# Minibinder variants against a Myxobolidae glutathione S-transferase

The target is glutathione S-transferase from Myxobolidae.

Target sequence: MTTQYTLHYFDMRARGEIIRLIFNFAGVPYTDNKVPFECWDDFKSNHELPFNQLPVLEFEGRTLAQSLNGNDNVEKAYLDQIVGGVEDLYIRLLPIIYLERDEKSKKEKLDKFFIEVYPSWLMAFQKLLGKYENGQKFLLGSKFSWADLALFEIIDLCLDIRSTSLLGFPALEGYHHRVSMRPELAKYLETRKPKEV

Starting binder sequence: MPEDDALDLEELRRRFPEELTDTERALREMSRGFARVYKQIAEVIFKHARRQGGPPSPPEPPPHDAKTAEEIQRILEQMFEQSARWFEALN

Computed backbone of the complex, before any changes:
Amino acid sequence: MTTQYTLHYFDMRARGEIIRLIFNFAGVPYTDNKVPFECWDDFKSNHELPFNQLPVLEFEGRTLAQSLNGNDNVEKAYLDQIVGGVEDLYIRLLPIIYLERDEKSKKEKLDKFFIEVYPSWLMAFQKLLGKYENGQKFLLGSKFSWADLALFEIIDLCLDIRSTSLLGFPALEGYHHRVSMRPELAKYLETRKPKEV
Amino acid sequence: MPEDDALDLEELRRRFPEELTDTERALREMSRGFARVYKQIAEVIFKHARRQGGPPSPPEPPPHDAKTAEEIQRILEQMFEQSARWFEALN
């Protein structure tokens, strides 16, 4: 029996883009159904969706989860810190990008974010990156993980909004380049180019 | 690499506190759930993906079984619904 995945999400990067990166990095085919926001009411009327709880996937992948999410408590805690920092940035950034409708206020909020907030998170990410193999490869050193896709995406989104946002952070600039050059991502990233912010 | 020289994330959260509406607070809670889902989906999908090293034998990994695929699909749809509800509430 052939499996087939469909991602329904808005035509925006936001929180759907990490899923797109996962499918493309893994080379697993899926349908990317980009739903216009104005069509959301029609979409939910035609699709039965669960409410009120965040999903928890329970399957045999729990053993595989430990392998991809680190093999001991130190690695798991390290990846959890990275992901927590990524979500900290999404909480602060996504409302500005997608929900602020006044262009002057949006510019002021983006300036404040990139000048006063974001560099502090980058400093923390750069130090965390140094934990495995002196930060010369990926977050778990030679092991690539889903957390690399998450960290790459927020950094790349920020670069699309503000091209100077990595200035002063050469280790993260090198890291971003190394992830972007993964052959598993190269074709997708080229086709995605910055119009989707 | 010493932790005493680095800003940790808890310190950053204190220095840059969130001013959260009820909707933004719920978005933060949703974000914690997303991290677990991203992890679980990635683990299943990467298992499907290419293997490191040596020639493939078998030639390609088998697809996921129908039960697993259905569960992942349902989770993807739930993530979309929750994101849409928060964007509606923030409009």

Every structure and binding outcome described here comes from computation, with no experimental measurement behind it.

## 1. Glu43Ile + Phe46Met + Phe80Glu

This variant is a poorer predicted binder than the starting design, which remains the template. In the template, Glu43 hydrogen-bonds to the backbone of target Ala65, Phe46 rests on target Phe25, and Phe80 sits among target Tyr9, Phe10, Trp40 and Phe43. The variant has no reliable pose. A charge in that aromatic cluster is plausibly costly, but the mutations cannot be separated.

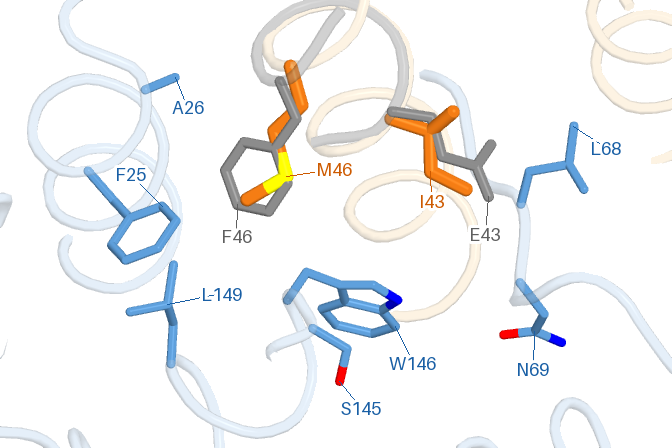
Phe46Met and Glu43Ile near target Phe25, Ala26 and Leu68, with old side chains gray, new ones orange and target residues blue. The close-ups each come from a single predicted structure, whose polar contacts are dashed; only those that persist from model to model count as bonds in the text.

## 2. Leu12Met + Leu76Tyr + Arg85Ile

These mutations are predicted to weaken binding. Leu12 in helix 1 originally touches target Trp121, while Leu76 and Arg85 in helix 3 meet target Phe23 and Phe51, respectively. The variant's placement is uncertain, though the larger, more polar tyrosine may suit the leucine's site badly.

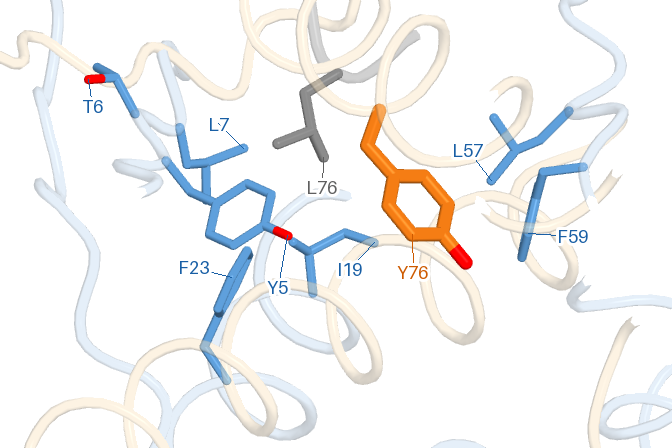
Leu76Tyr, overlaid on the earlier pose, near target Leu7, Ile19 and Phe23.

## 3. Phe80Asp + Glu81Trp

The pair gives a poorer predicted binder. It puts a carboxylate in place of the Phe80 ring and a bulky indole where Glu81 meets target Leu49 and Phe51. No dependable complex emerges, and lost aromatic packing at position 80 is one possible cause.

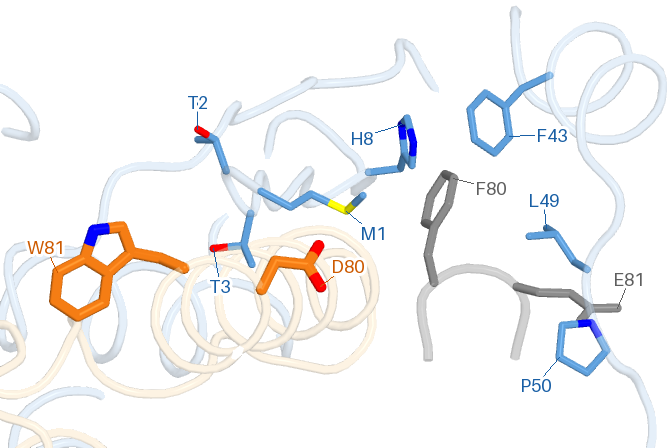
Phe80Asp and Glu81Trp, overlaid on the earlier pose, near target His8, Phe43 and Leu49.

## 4. Glu18Gln + Ser31Asn + Lys47Phe

Predicted binding weakens with this combination. In the template, Glu18 forms a salt bridge with target Arg92, Ser31 hydrogen-bonds to target Arg15, and Lys47 lies against target Leu64. Neutral glutamine cannot keep the ion pair, but without a trustworthy pose its share of the loss is unknown.

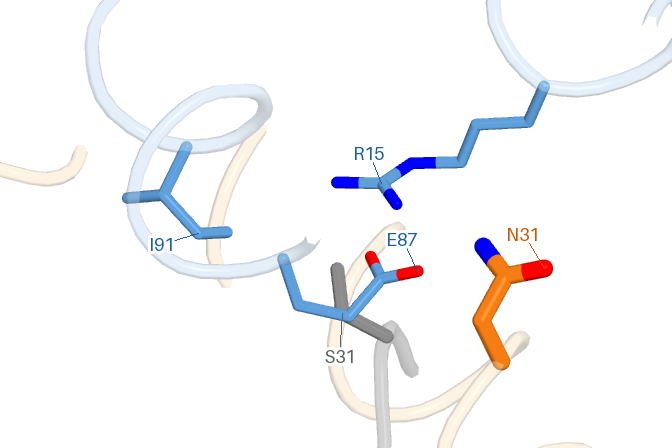
Ser31Asn, overlaid on the earlier pose, near target Arg15, Glu87 and Ile91.

## 5. Phe16Asn + Glu43Trp + Arg50Lys

The result is a poorer predicted binder with an unresolved pose. Asparagine removes the loop's Phe16 ring from target Val117 and Trp121, and tryptophan adds bulk beside target Leu64. Lysine keeps the charge with which Arg50 pairs with target Glu184, making it the mildest change chemically.

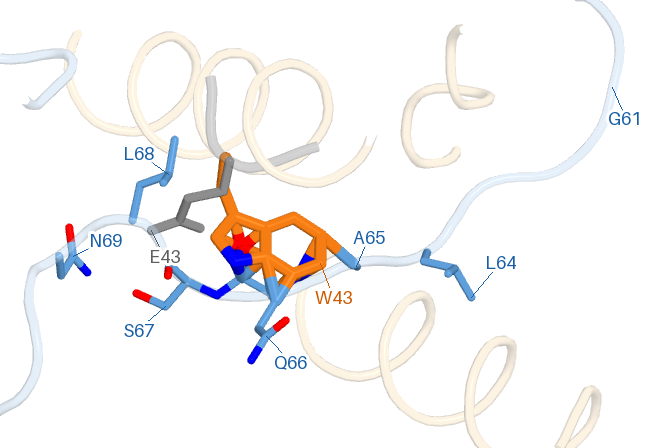
Glu43Trp near target Leu64, Ala65 and Leu68.

## 6. His48Met + Leu76Asn + Glu81Phe

Together, these mutations are predicted to weaken binding, and the model cannot place the variant reliably. His48 has no persistent target contact to lose. The cause may instead be the polar amide facing target Phe23 at position 76, or the new ring at position 81.

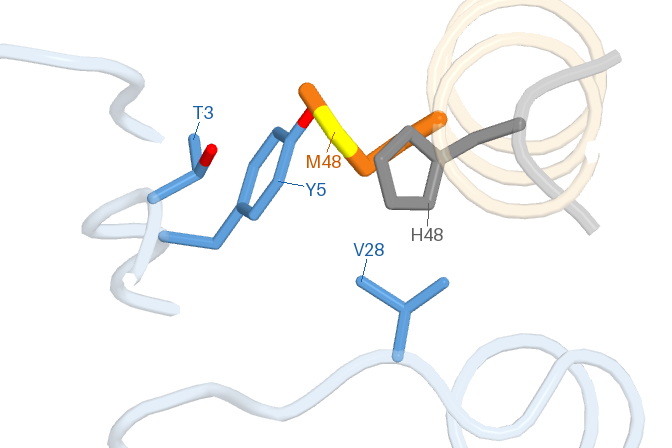
His48Met near target Thr3, Tyr5 and Val28.

## 7. Trp86Phe

This variant is a better predicted binder and becomes the template. Trp86 in helix 3 makes no steady target contact, whereas Phe86 lies against target Pro95. The smaller ring probably fits this nonpolar surface more easily. Binder Glu60 and Pro61 also gain contacts along target Gly27 to Pro29.

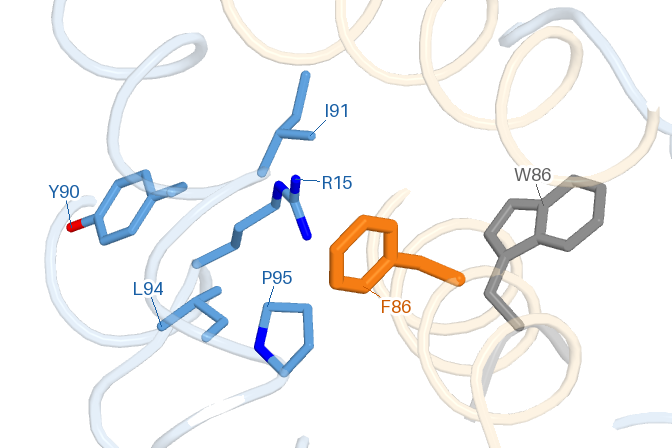
Trp86Phe near target Ile91, Leu94 and Pro95.

## 8. Glu43Asp + Lys67Glu + Gln73Asn

The combination is predicted to strengthen binding, and all three mutations join the template. Like Gln73, Asn73 hydrogen-bonds to the backbone of target Thr6, but it also bonds to that of Gln4 and leans on Tyr5. Asp43 gives up target Leu64 and only grazes Leu68, while position 67 stays clear of the target.

Binder Leu76 and Glu77 gain target Leu7 and His8, although the Glu60 and Pro61 contacts disappear. The shorter amide may draw helix 3 toward the target strand, but its effect is not isolated.

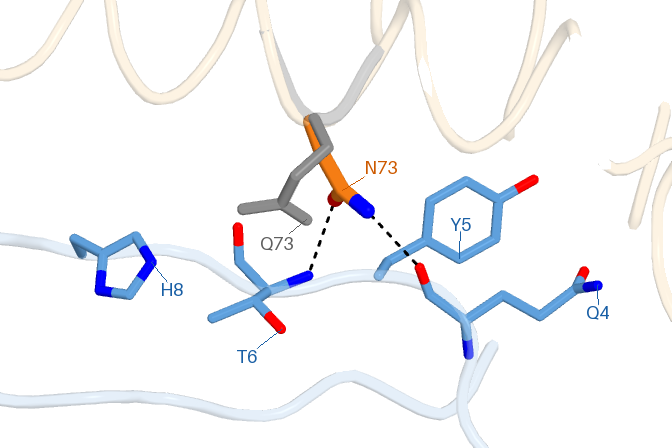
Gln73Asn near target Gln4, Tyr5 and Thr6.

## 9. Phe87Trp

This mutation yields a much poorer predicted binder. Trp87 retains the phenylalanine's contacts with target Met12, Leu94, Tyr98 and Leu99 and adds Phe10, so local contacts do not explain the loss. Binder Ile41, Met79 and Asn91 lose contacts, suggesting that the larger ring shifts the binder.

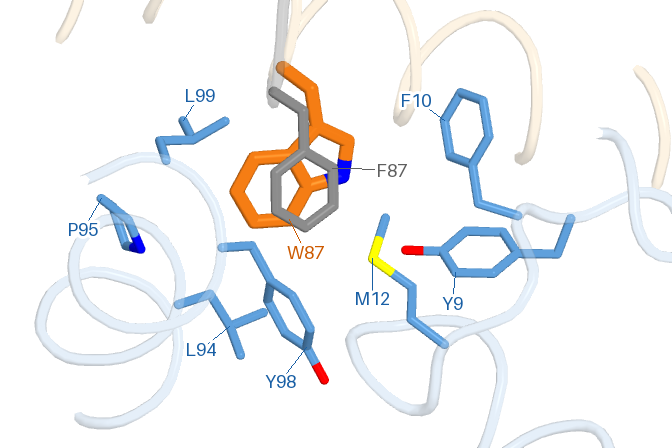
Phe87Trp near target Phe10, Met12, Leu94 and Tyr98.

## 10. Phe34Leu + His64Arg + Arg85Glu

Predicted binding is far weaker here. Leu34 in helix 2 keeps target Arg15 but, unlike phenylalanine, misses Glu87. Arg64 loses the histidine's faint contact with target Gln4, Glu85 loses the arginine's contact with target Phe51, and binder Phe86 leaves target Pro95. Shortening the side chains at 34 and 85 may loosen the packing, though neither is tested alone.

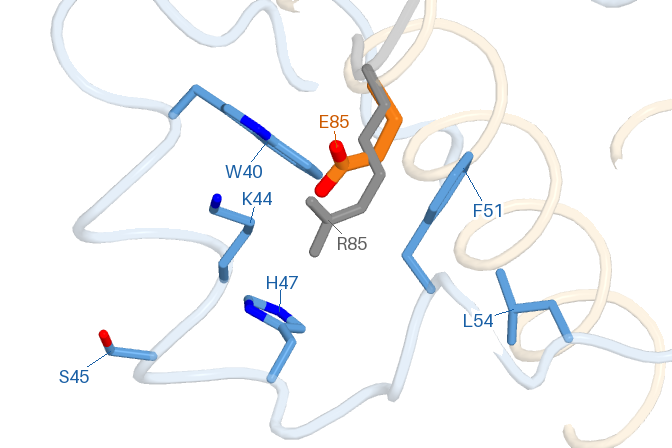
Arg85Glu near target Trp40, Lys44 and Phe51.

## 11. Leu76Glu

The variant is a far poorer predicted binder and lacks a credible pose. The template's Leu76 nestles among target Leu7, Ile19 and Phe23, where a carboxylate would shed water without finding a partner. A preference for a compact nonpolar side chain also fits the earlier tyrosine and asparagine variants.

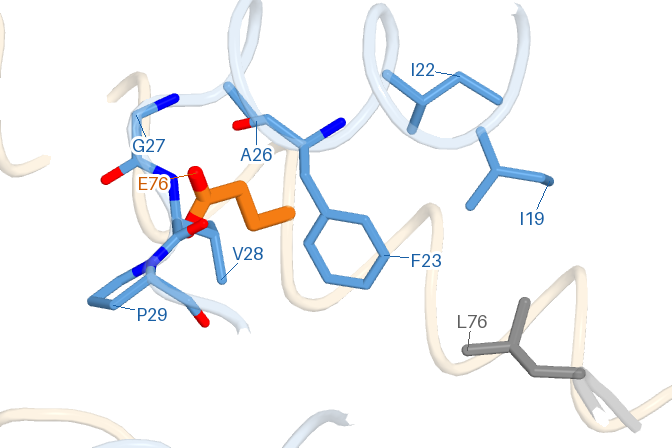
Leu76Glu, overlaid on the earlier pose, near target Ile19, Ile22 and Phe23.

## 12. Phe80Gln + Ser83Thr

This pair is predicted to weaken binding sharply, leaving the pose uncertain. Glutamine removes the ring from the target's aromatic cluster, and threonine adds a methyl group where Ser83 hydrogen-bonds to target Tyr9. Glutamine is neutral, so any penalty shared by the position 80 variants probably reflects more than charge.

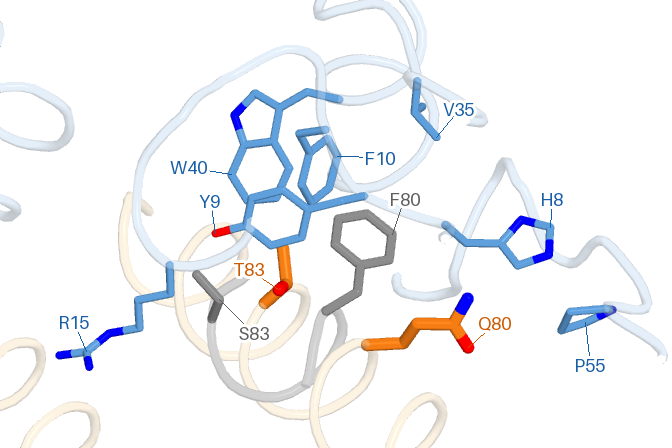
Phe80Gln and Ser83Thr near target Tyr9, Phe10 and Trp40.

## 13. Arg74Tyr + Ser83Gly

A much poorer predicted binder results, with no well-defined pose. Arg74 has no lasting target contact, whereas Ser83 bonds to target Tyr9. Glycine removes the hydroxyl and may destabilize helix 3, making it the likelier cause.

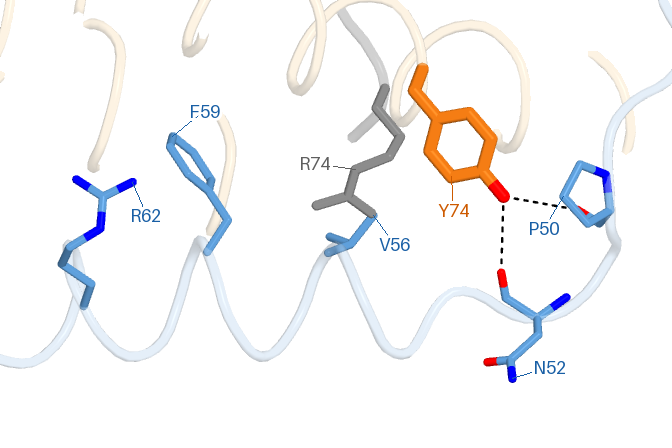
Arg74Tyr near target Pro50, Val56 and Phe59.

## 14. Phe87Tyr

The added hydroxyl is predicted to weaken binding greatly. Tyr87 keeps target Leu99 but loses Met12, Leu94 and Tyr98, and neighboring Phe86 loses target Arg15 and Ile91. Taken with the tryptophan result, this suggests a pocket with little room for anything larger or more polar than phenylalanine.

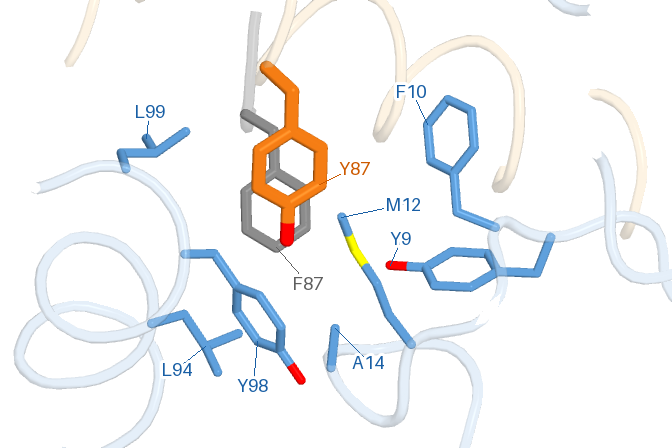
Phe87Tyr near target Met12, Leu94, Tyr98 and Leu99.

## 15. Arg28Asn + Leu90Pro

This variant is a far poorer predicted binder and cannot be positioned with confidence. In the template, Arg28 touches target Ile91 and Leu90 touches target Pro95. Asparagine removes a like charge near target Arg92 but shortens the side chain, while proline may distort the end of helix 3.

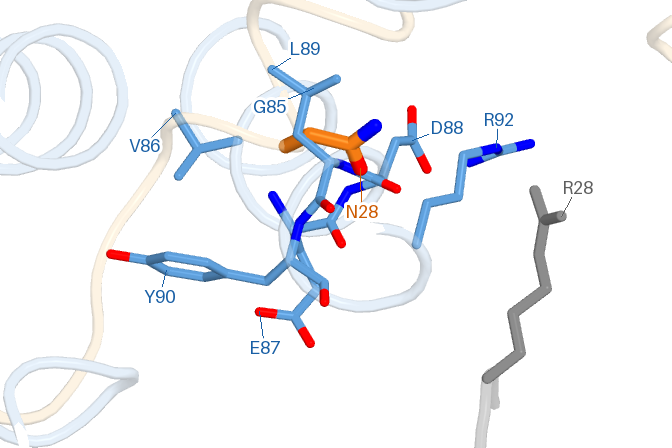
Arg28Asn, overlaid on the earlier pose, near target Glu87, Asp88 and Arg92.

## 16. Met79Phe + Asn91Arg

These mutations are predicted to strengthen binding, and both enter the template. Met79 touches only target Tyr9, whereas Phe79 also reaches Arg15 and Ile19. At the binder's C terminus, Arg91 meets target Trp40 in place of the asparagine's partner, Leu99.

Binder Tyr38 gains packing against target Arg15, Phe86 trades target Pro95 for Leu94, and Glu77 and Glu81 lose contacts. Fuller packing by the new ring is a plausible benefit, but the arginine may contribute too.

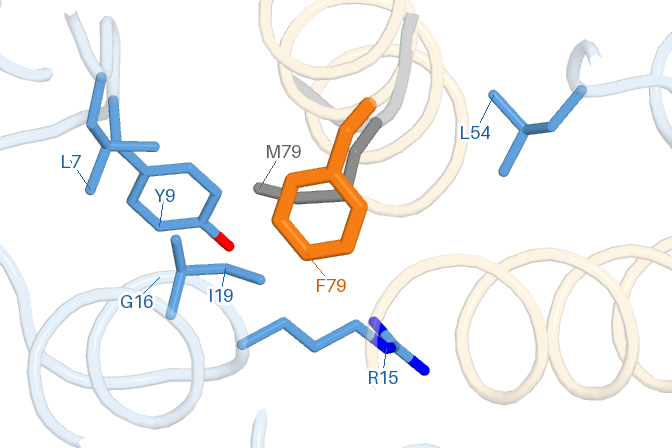
Met79Phe near target Tyr9, Arg15 and Ile19.

## 17. Glu29Gln + Tyr38His + Ala84Lys

Relative to the template, this is a poorer predicted binder. His38 bonds to the backbone of target Arg15 but loses the tyrosine's hydrogen bond to Glu87 and its contact with Val83. Lys84 trades target Phe10 for Trp40, Phe43 and Ser45, and Gln29 leaves target Asn52 to brush Phe51. Binder Phe34 and Phe80 lose target Glu87 and Phe43, respectively. New hydrogen bonds from binder Glu81 and Glu88 apparently do not compensate.

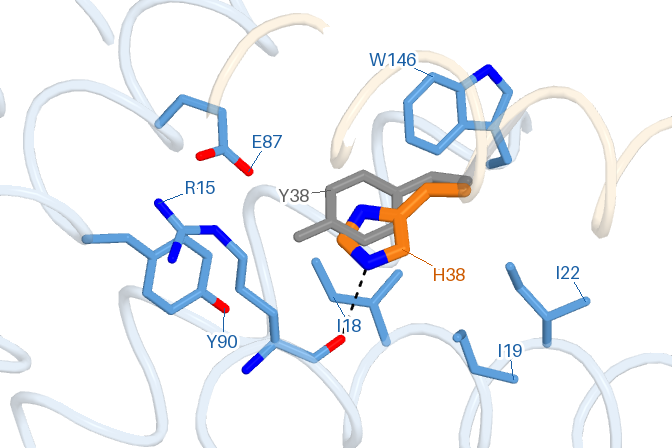
Tyr38His near target Arg15, Ile18, Glu87 and Trp146.

## What the predictions favor

The best design is variant 16, a far better predicted binder than the start, with a confidently modelled interface. It carries Glu43Asp + Lys67Glu + Gln73Asn + Met79Phe + Trp86Phe + Asn91Arg.

Final binder sequence: MPEDDALDLEELRRRFPEELTDTERALREMSRGFARVYKQIADVIFKHARRQGGPPSPPEPPPHDAETAEEINRILEQFFEQSARFFEALR

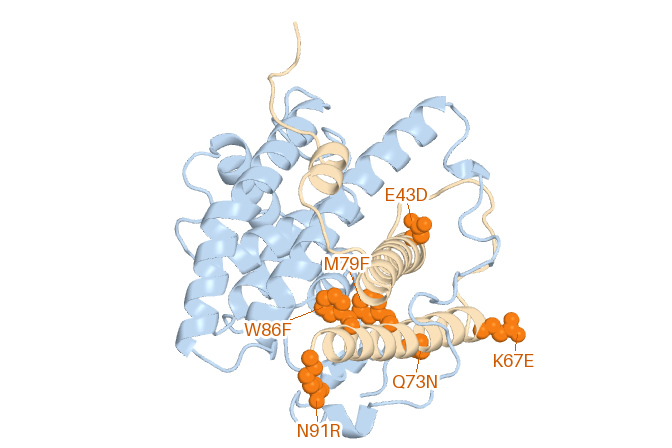
The final complex, with the target pale blue, the binder pale orange and side chains that differ from the start as orange spheres.

The predictions favor closely fitting nonpolar side chains along binder helix 3. Single mutations support leucine at 76 against target Leu7 and Phe23, phenylalanine at 86 against target Ile91 and Leu94, and phenylalanine at 87 against target Met12 and Tyr98. Combined mutations suggest phenylalanine at 79 and 80 as well, around target Tyr9.

Polar groups appear most useful where they have partners: binder Asn73 with the target strand's backbone, Ser83 with target Tyr9, and Tyr38 with target Glu87. Helix 2 adds nonpolar packing through Ile45 and Phe46 near target Ile22, and Leu9 and Leu12 in helix 1 cover target Trp121, though none of these is tested alone.

The predictions disfavor charge at 76, tryptophan at 86, and tryptophan or tyrosine at 87. Less certainly, they argue against polar replacements at 80, changes to Ser83 and proline at 90.